# A nanobody against a cytochrome b5 heme-binding domain

The nanobody covers a short helix, a neighbouring loop and a little of a strand near the N-terminus of its target, a cytochrome b5 heme-binding domain-containing protein. All structures and binding effects described here are computed, not measured.

Target sequence: MKEFTREELAQFDGQNGNKAYVAVKGVVYDVTGNAHWQAGEHHGVLAGKDVTEALSHSPHGDSVLAGLEKVGTLKD

Starting nanobody: QVQLVESGGGLVRTGGSLRLSCAASGSSLRKYQVKWYRQAPGLQREWIATIDILDDTNYASSVEGRFTGSRENEETVYLYLNNLEPEDTAVYYCEVRVVSENRDYWGQGTQVTVSS

Co-folded model of the target and the binder:
């Protein structure tokens, strides 16, 4: 499985034909085309980033990750 | 700084094929996603293809199934244009966004003209 740097992850922001990826607790997920991540965004939380902290404040918690493909890990 | 040069454009008949190149002068493209755009006369620039850093590709619906992008090496990306139609007549550009610089780099464009 690929280890993503934060710079590499940032390229997957869901904009201008990009896939949308997010990192949660060190795991990178593909959220492209997911109904909860339209246009690389979920309730103001943007793709291309480590969203662990943002999701910890969400009433949905980690449930938004259900069924998403794991594509790698986040390196520092 | 990234300097991009497109090439491979030309005049081709309907149904024909071309291979466009996007080459980085003295720089590697390995760490950057490369996007292709086109601009027909009187129209806005249109995104048509992305080749990401994992070599996965994504296409606009107007070209999907006819155009194929691939990374040739660290300095060059290709866009294969197949089954060309007059509507594909445009100047074709490649673009690289360098996230750490918050900058987009564009080539000068290569003209594709499809005759009926």
């Amino acid at each position: 499985m690929k280890e993503f740097t934060r710079e590499e992850l940032a390229q997957f922001d869901g904009q201008n034909g990009n896939k949308a990826y997010v990192a949660v607790k060190g795991v990178v997920y593909d959220v492209t085309g997911n109904a909860h991540w339209q246009a690389g965004e979920h309730h103001g939380v943007l793709a291309g980033k480590d969203v662990t902290e943002a999701l910890s404040h969400s009433p949905h918690g980690d449930s938004v990750l259900a069924g998403l493909e794991k594509v790698g890990t986040l390196k520092d | 700084q990234v300097q991009l040069v497109e090439s491979g454009g030309g005049l081709v008949r309907t149904g024909g094929s071309l291979r466009l190149s996007c080459a980085a002068s003295g720089s590697s493209l390995r760490k950057y996603q490369v996007k292709w755009y086109r601009q027909a006369p009187g129209l806005q620039r249109e995104w048509i293809a992305t080749i990401d850093i994992l070599d996965d590709t994504n296409y606009a619906s107007s070209v999907e199934g006819r155009f194929t992008g691939s990374r040739e090496n660290e300095e060059t990306v290709y866009l294969y244009l197949n089954n060309l139609e007059p509507e594909d007549t445009a100047v074709y550009y490649c673009e690289v966004r360098v996230v750490s610089e918050n900058r987009d780099y564009w080539g000068q464009g290569t003209q594709v003209t499809v005759s009926s």

Numbering is sequential along each chain rather than by an antibody scheme, and residues belong to the nanobody unless marked as the target's. Each step alters the parent sequence, the best design so far, and replacements are carried forward only where stated.

## CDR1 and CDR2 across the helix and loop

What do Lys35→Gly, Ile53→Arg and Leu54→Ser do together? Lys35 hydrogen-bonds to target Asn16 and Asn18, Ile53 rests on target Glu8 and Phe12, and Leu54 meets target Lys2. Predicted binding is reduced, and no reliable complex emerges. Losing two hydrophobic side chains may contribute, though the effects cannot be separated.

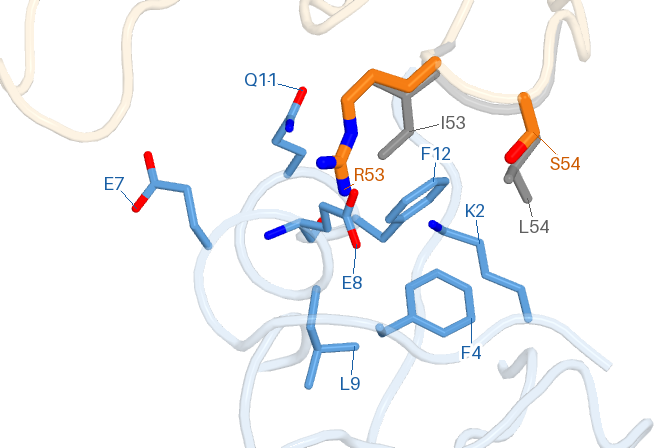
Ile53→Arg and Leu54→Ser are overlaid on the earlier pose near target Lys2, Glu8 and Phe12, with old side chains gray, new ones orange and target residues blue. These views use one predicted model apiece and draw its polar contacts as dashes; the description keeps to bonds found in a majority of the models.

What about Lys35→Gln alone, at the residue bonded to target Asn16 and Asn18? Computed binding goes up, and Gln35 is kept. It only grazes those asparagines, but new contacts include a hydrogen bond from framework Tyr37 to target Asn16. A shorter, neutral side chain may let the target loop settle closer.

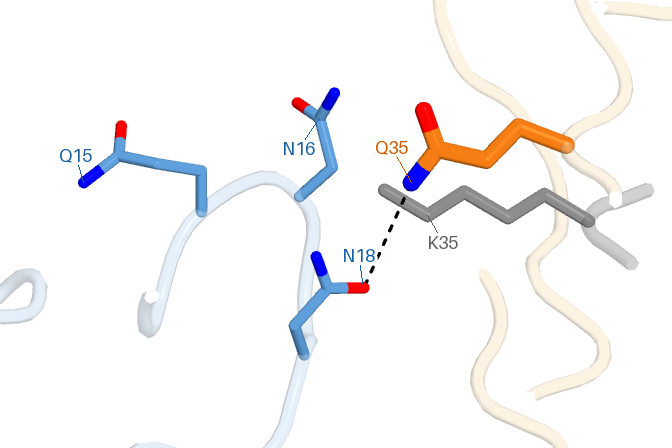
Lys35→Gln is shown beside target Gln15, Asn16 and Asn18.

How does Lys31→Ser fare, where the lysine's backbone bonds to target Gln11? The modelled interaction gets stronger, and Ser31 joins the parent sequence. It retains that bond and adds one to target Glu8, which a small hydroxyl group is probably well placed to reach. Gln35 also gains a bond to target Asn16.

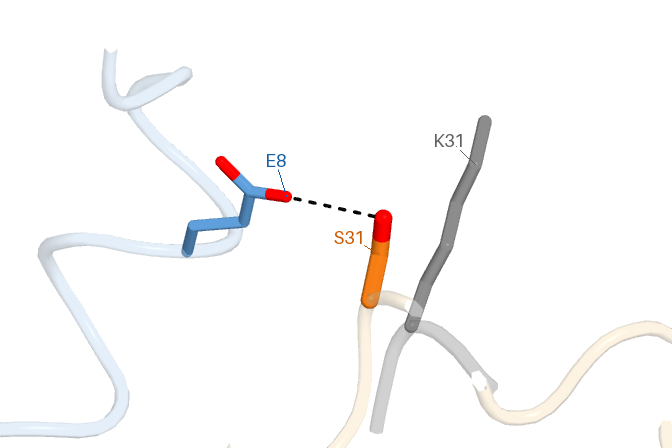
Lys31→Ser is shown beside target Glu8.

What follows from Asp52→Asn, Ile53→Leu and Asn58→Phe? Asp52 touches target Phe12, Ile53 target Glu8 and Phe12, and Asn58 bonds to the backbone of target Gly17. Predicted binding is improved, and all three are kept. Asn52 adds a hydrogen bond to target Asn18, Leu53 reaches target Lys2, and Phe58 lies along target Gly17, Asn18 and Lys19. Any of these could account for the gain.

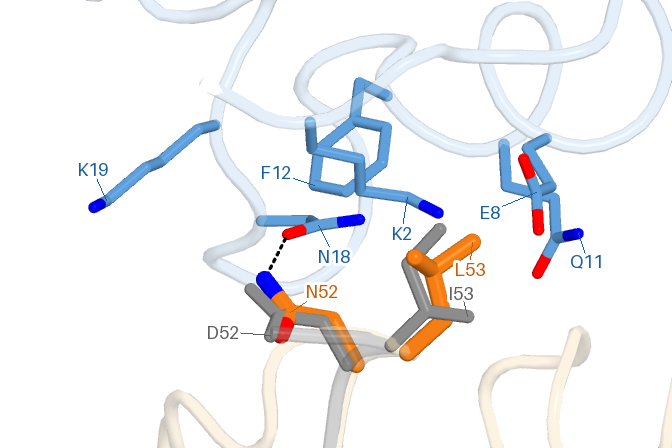
Ile53→Leu and Asp52→Asn appear with target Lys2, Glu8, Phe12 and Asn18.

## CDR2 and its flanking loops

What happens with Phe58→Leu and Ser100→Leu? Phe58 covers target Gly17 through Lys19, while Ser100 in CDR3 hydrogen-bonds to target Glu7. The variant is inferior by the score. Leu58 no longer reaches target Lys19, and Leu100 gains packing on the helix but keeps only the backbone bond. Either loss might outweigh the added contact.

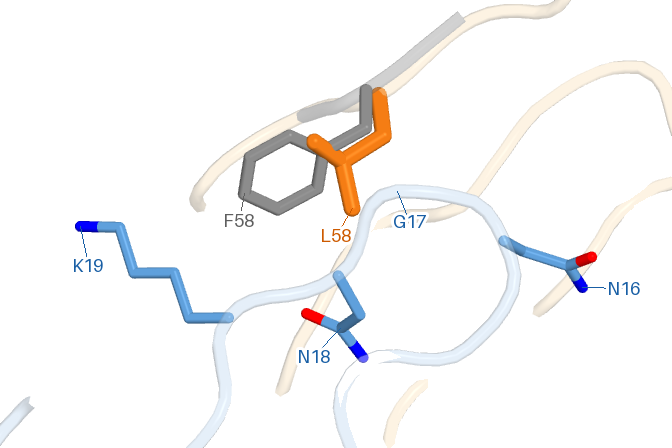
Phe58→Leu is drawn against target Asn16 through Lys19.

And Thr50→Val, Leu53→Gly and Leu54→Pro? Thr50 bonds to the backbone of target Asn16, and both leucines touch target Lys2 and Phe12. Computed binding goes down sharply, with no dependable placement of the nanobody. Plausible causes include the missing hydroxyl, lost hydrophobic packing and a distorted CDR2 backbone.

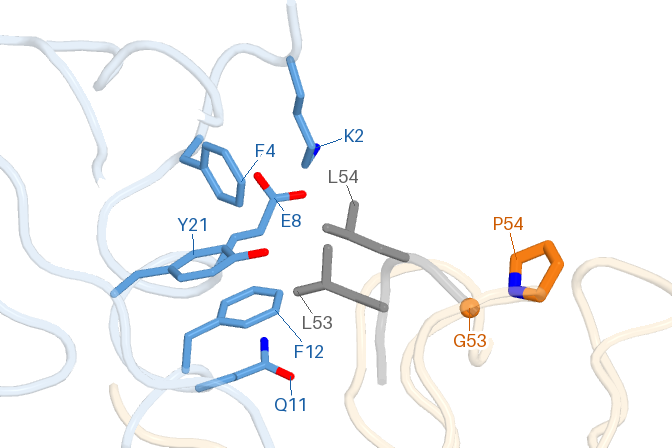
Leu53→Gly and Leu54→Pro are overlaid on the earlier pose near target Lys2, Phe12 and Tyr21.

What does Leu53→Val change, where leucine spans target Lys2, Glu8 and Phe12? The variant is expected to be a weaker binder. Valine keeps the latter two contacts but misses target Lys2, suggesting that it is too short to fill this site.

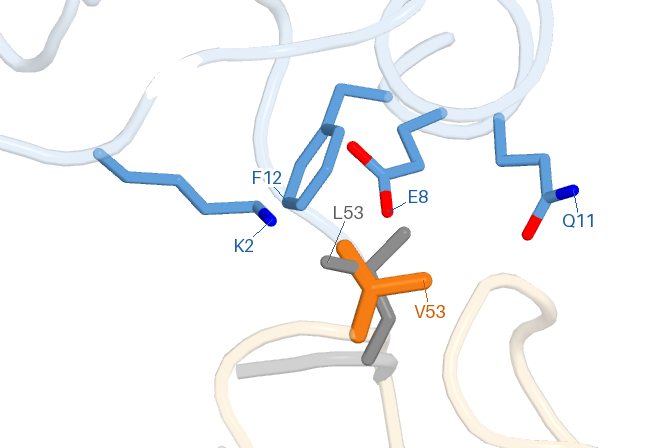
Leu53→Val appears among target Lys2, Glu8, Gln11 and Phe12.

How do Gln33→Ala and Asp55→Gly compare with the parent sequence? Gln33 bonds to target Asn18 and, through its backbone, to target Gln11; Asp55 has no lasting contact. The pair is superior by the score and is carried forward. Ala33 keeps the backbone bond, though Ser31 loses its own. Tyr32 and Leu53 now touch target Gln11, and Thr50 meets target Asn18. Alanine may allow a closer fit, or glycine may ease the CDR2 turn.

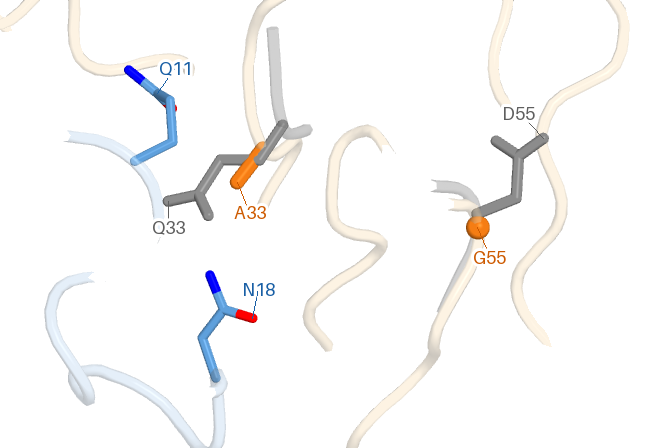
Gln33→Ala and Asp55→Gly are shown with target Gln11 and Asn18.

What comes of Tyr32→Leu with Leu54→Tyr? Tyr32 lies against target Glu7 and Gln11, and Leu54 against target Lys2, Phe12 and Tyr21. Predicted binding is greatly reduced, and the binding geometry becomes uncertain. Position 32 may need its ring, or position 54 may lack room for one.

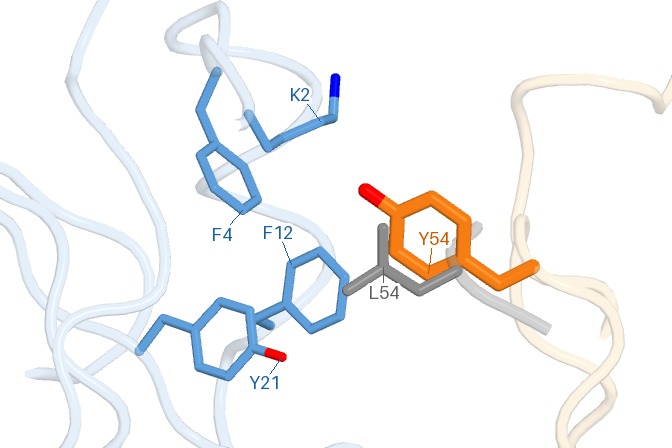
Leu54→Tyr is drawn near target Lys2, Phe4, Phe12 and Tyr21.

Does Arg97→Lys matter, at a CDR3 residue whose backbone bonds to target Gln11? Predicted binding is essentially unchanged, so Arg97 stays. Lysine makes the same bond, as expected for a contact that does not use the side chain.

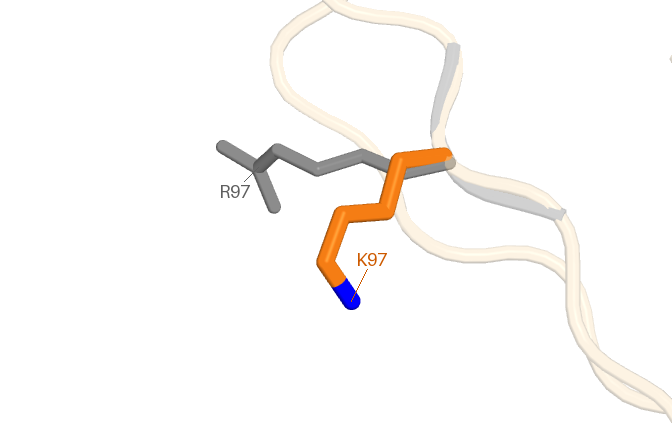
Arg97→Lys is shown with no target residue close enough to draw.

## Around target Phe12 and the adjoining loop

What is the effect of Leu53→Asn, where leucine sits against target Glu8, Gln11 and Phe12? The modelled interaction gets much weaker, and no convincing complex forms. Asparagine is close to leucine in size, so the likely problem is a polar amide facing the aromatic ring.

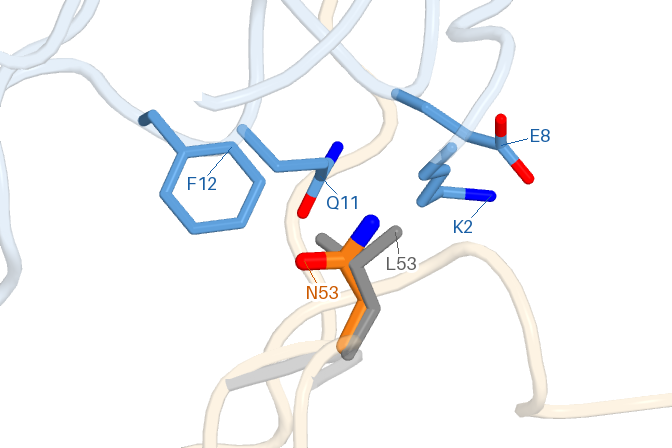
Leu53→Asn is overlaid on the earlier pose beside target Glu8, Gln11 and Phe12.

What about the opposite exchange next door, Asn52→Leu? Asn52 touches target Phe12 and bonds to target Asn18. Computed binding goes down steeply, leaving the nanobody without a reliable position. Leucine's side chain cannot form that hydrogen bond and may fit poorly beside the polar loop.

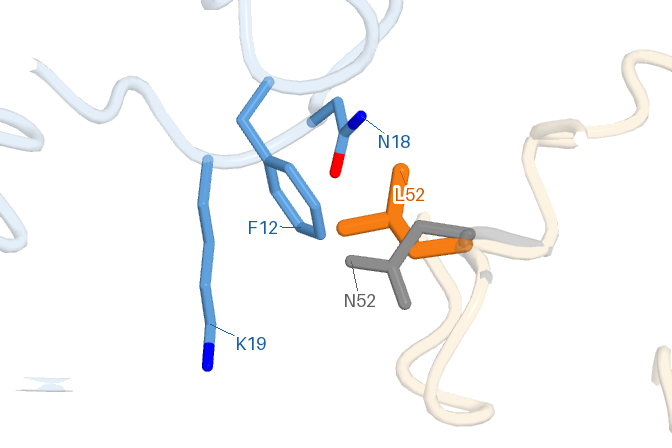
Asn52→Leu is overlaid on the earlier pose beside target Phe12, Asn18 and Lys19.

How do Asp56→Arg and Phe58→Leu fare? Asp56 forms a salt bridge with target Lys19, which Phe58 also touches. The variant is far inferior by the score, and its contacts cannot be trusted. Arginine probably turns attraction into repulsion, although Leu58, also present in an earlier inferior variant, may share responsibility.

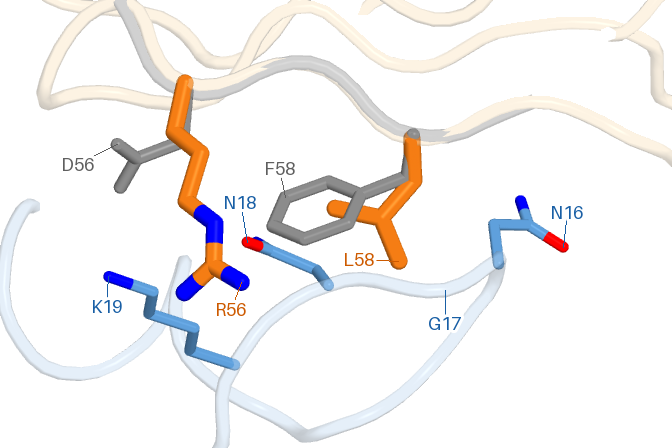
Phe58→Leu and Asp56→Arg are overlaid on the earlier pose along target Asn16 through Lys19.

What do Tyr32→Phe and Asn52→Gln bring? Tyr32 contacts target Glu7 and Gln11, and Asn52 target Phe12 and Asn18. Predicted binding is greatly reduced, with no well-defined complex. Both replacements are conservative, which suggests that the tyrosine hydroxyl, the exact reach of the amide, or both are important.

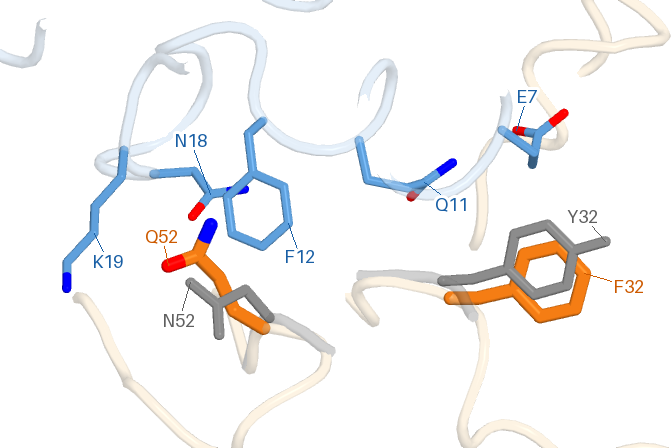
Asn52→Gln and Tyr32→Phe appear with target Glu7, Gln11, Phe12 and Asn18.

## Around target Glu7 and Glu8

What does Val98→Leu do, where valine only brushes target Glu7? Computed binding goes down. Leucine makes the same faint contact, so the contacts do not explain the result.

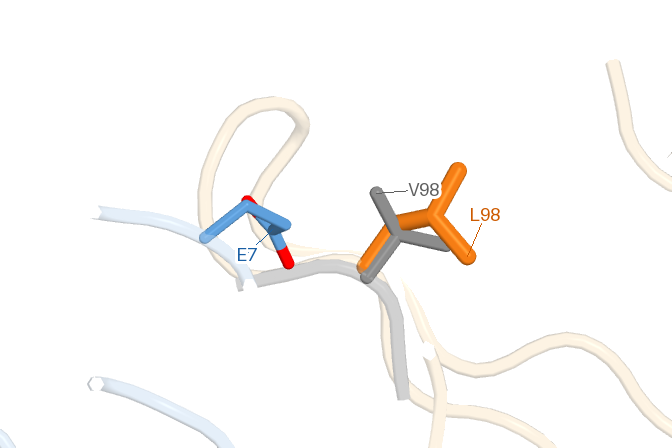
Val98→Leu is drawn near target Glu7.

What if Ser31→Lys and Phe58→Asn restore two starting residues? Ser31 bonds to target Glu8, and Phe58 covers target Gly17 through Lys19. This is expected to be a much weaker binder. Lys31 touches target Glu8 without the hydrogen bond, Asn58 reaches only target Gly17, and Asn52 loses its bond to target Asn18. The interface seems to loosen at both helix and loop.

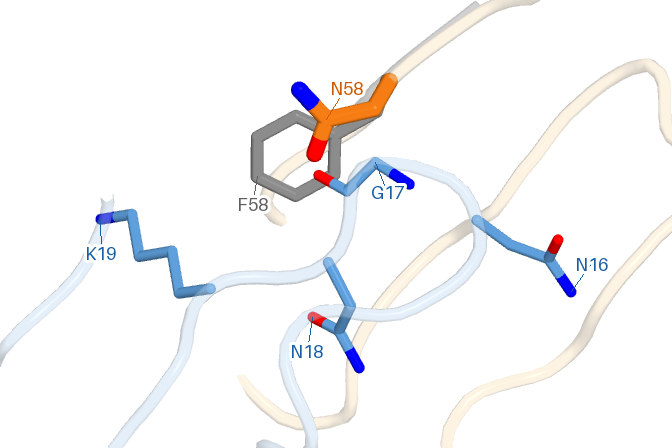
Phe58→Asn is shown against target Asn16 through Lys19.

How about Ser31→Arg and Asn52→His, at residues bonded to target Glu8 and Asn18 respectively? The modelled interaction gets much weaker, and the nanobody's placement is uncertain. Either larger side chain could crowd a site suited to a compact polar group.

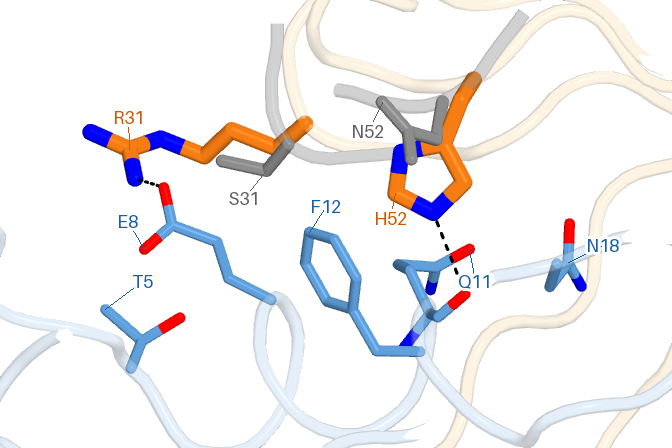
Asn52→His and Ser31→Arg appear with target Glu8, Phe12 and Asn18.

What results from Ser31→Asp, Tyr32→Lys and Val98→Lys? Ser31 bonds to target Glu8, Tyr32 rests on target Glu7 and Gln11, and Val98 skims target Glu7. Predicted binding is sharply reduced, and no trustworthy arrangement emerges. Aspartate may repel target Glu8, but the lost ring or either lysine could also be responsible.

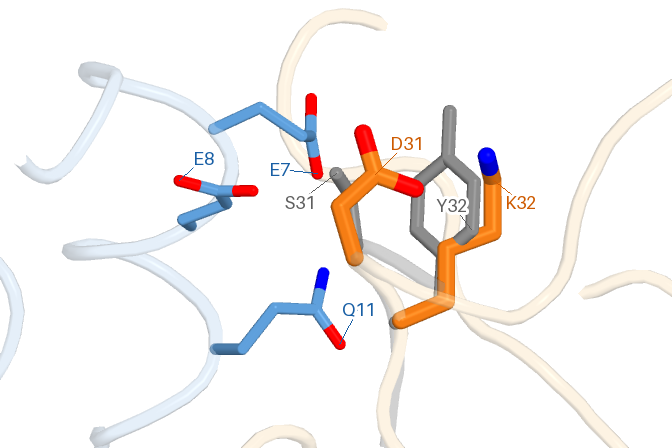
Ser31→Asp and Tyr32→Lys are overlaid on the earlier pose near target Glu7, Glu8 and Gln11.

What does Leu53→Gly do by itself, at the residue touching target Glu8, Gln11 and Phe12? Computed binding goes far down, with no credible complex. Together with the valine and asparagine results, this suggests that the site needs both bulk and hydrophobic character.

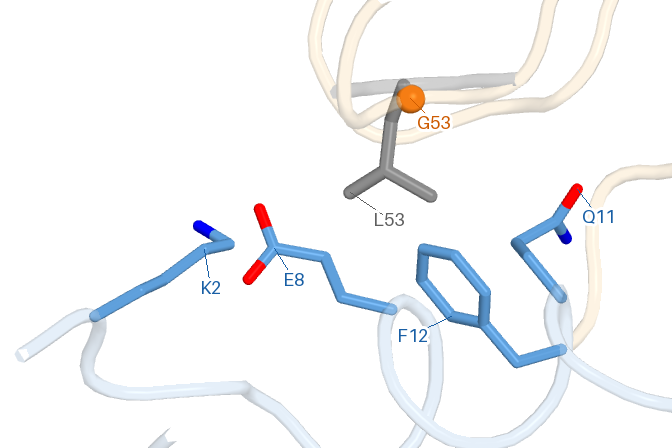
Leu53→Gly is overlaid on the earlier pose beside target Glu8, Gln11 and Phe12.

## The whole interface

The best design carries Lys31→Ser, Gln33→Ala, Lys35→Gln, Asp52→Asn, Ile53→Leu, Asp55→Gly and Asn58→Phe. It is far superior to the start by the score, and its interface is predicted with confidence.

Final nanobody: QVQLVESGGGLVRTGGSLRLSCAASGSSLRSYAVQWYRQAPGLQREWIATINLLGDTFYASSVEGRFTGSRENEETVYLYLNNLEPEDTAVYYCEVRVVSENRDYWGQGTQVTVSS

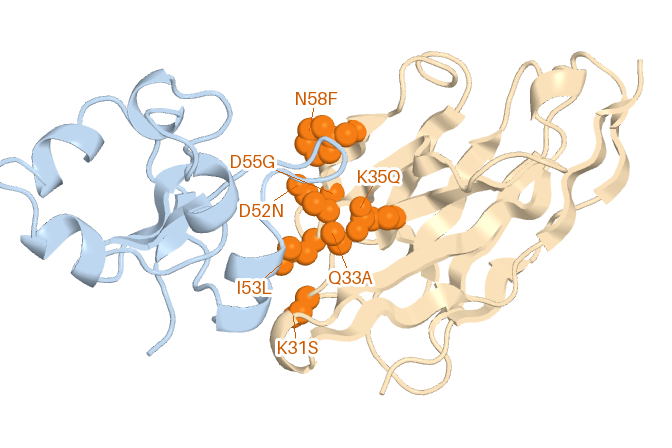
The final complex shows the target in pale blue and the nanobody in pale orange, with side chains that differ from the start as orange spheres.

The predictions favor a hydrophobic patch over target Phe12, bordered by compact polar groups. Single replacements give the clearest evidence: leucine at 53 against that ring, asparagine at 52 bonding to target Asn18, serine at 31 bonding to target Glu8, and glutamine at 35 beside target Asn16.

Combined replacements lend less certain support to Leu54 beside target Phe12 and Tyr21, Tyr32 on the helix, Phe58 along the loop, acidic Asp56 opposite target Lys19, and small residues at 33 and 55. Hydrogen bonds from Tyr37 and Thr50 to target Asn16, and from CDR3 to target Glu7 and Gln11, round out the modelled interface.

The predictions argue against shrinking position 53 or making it polar, putting larger or hydrophobic residues at 52, and lengthening Val98. They also disfavor charged residues at 31 and, more tentatively, a positive charge facing target Lys19.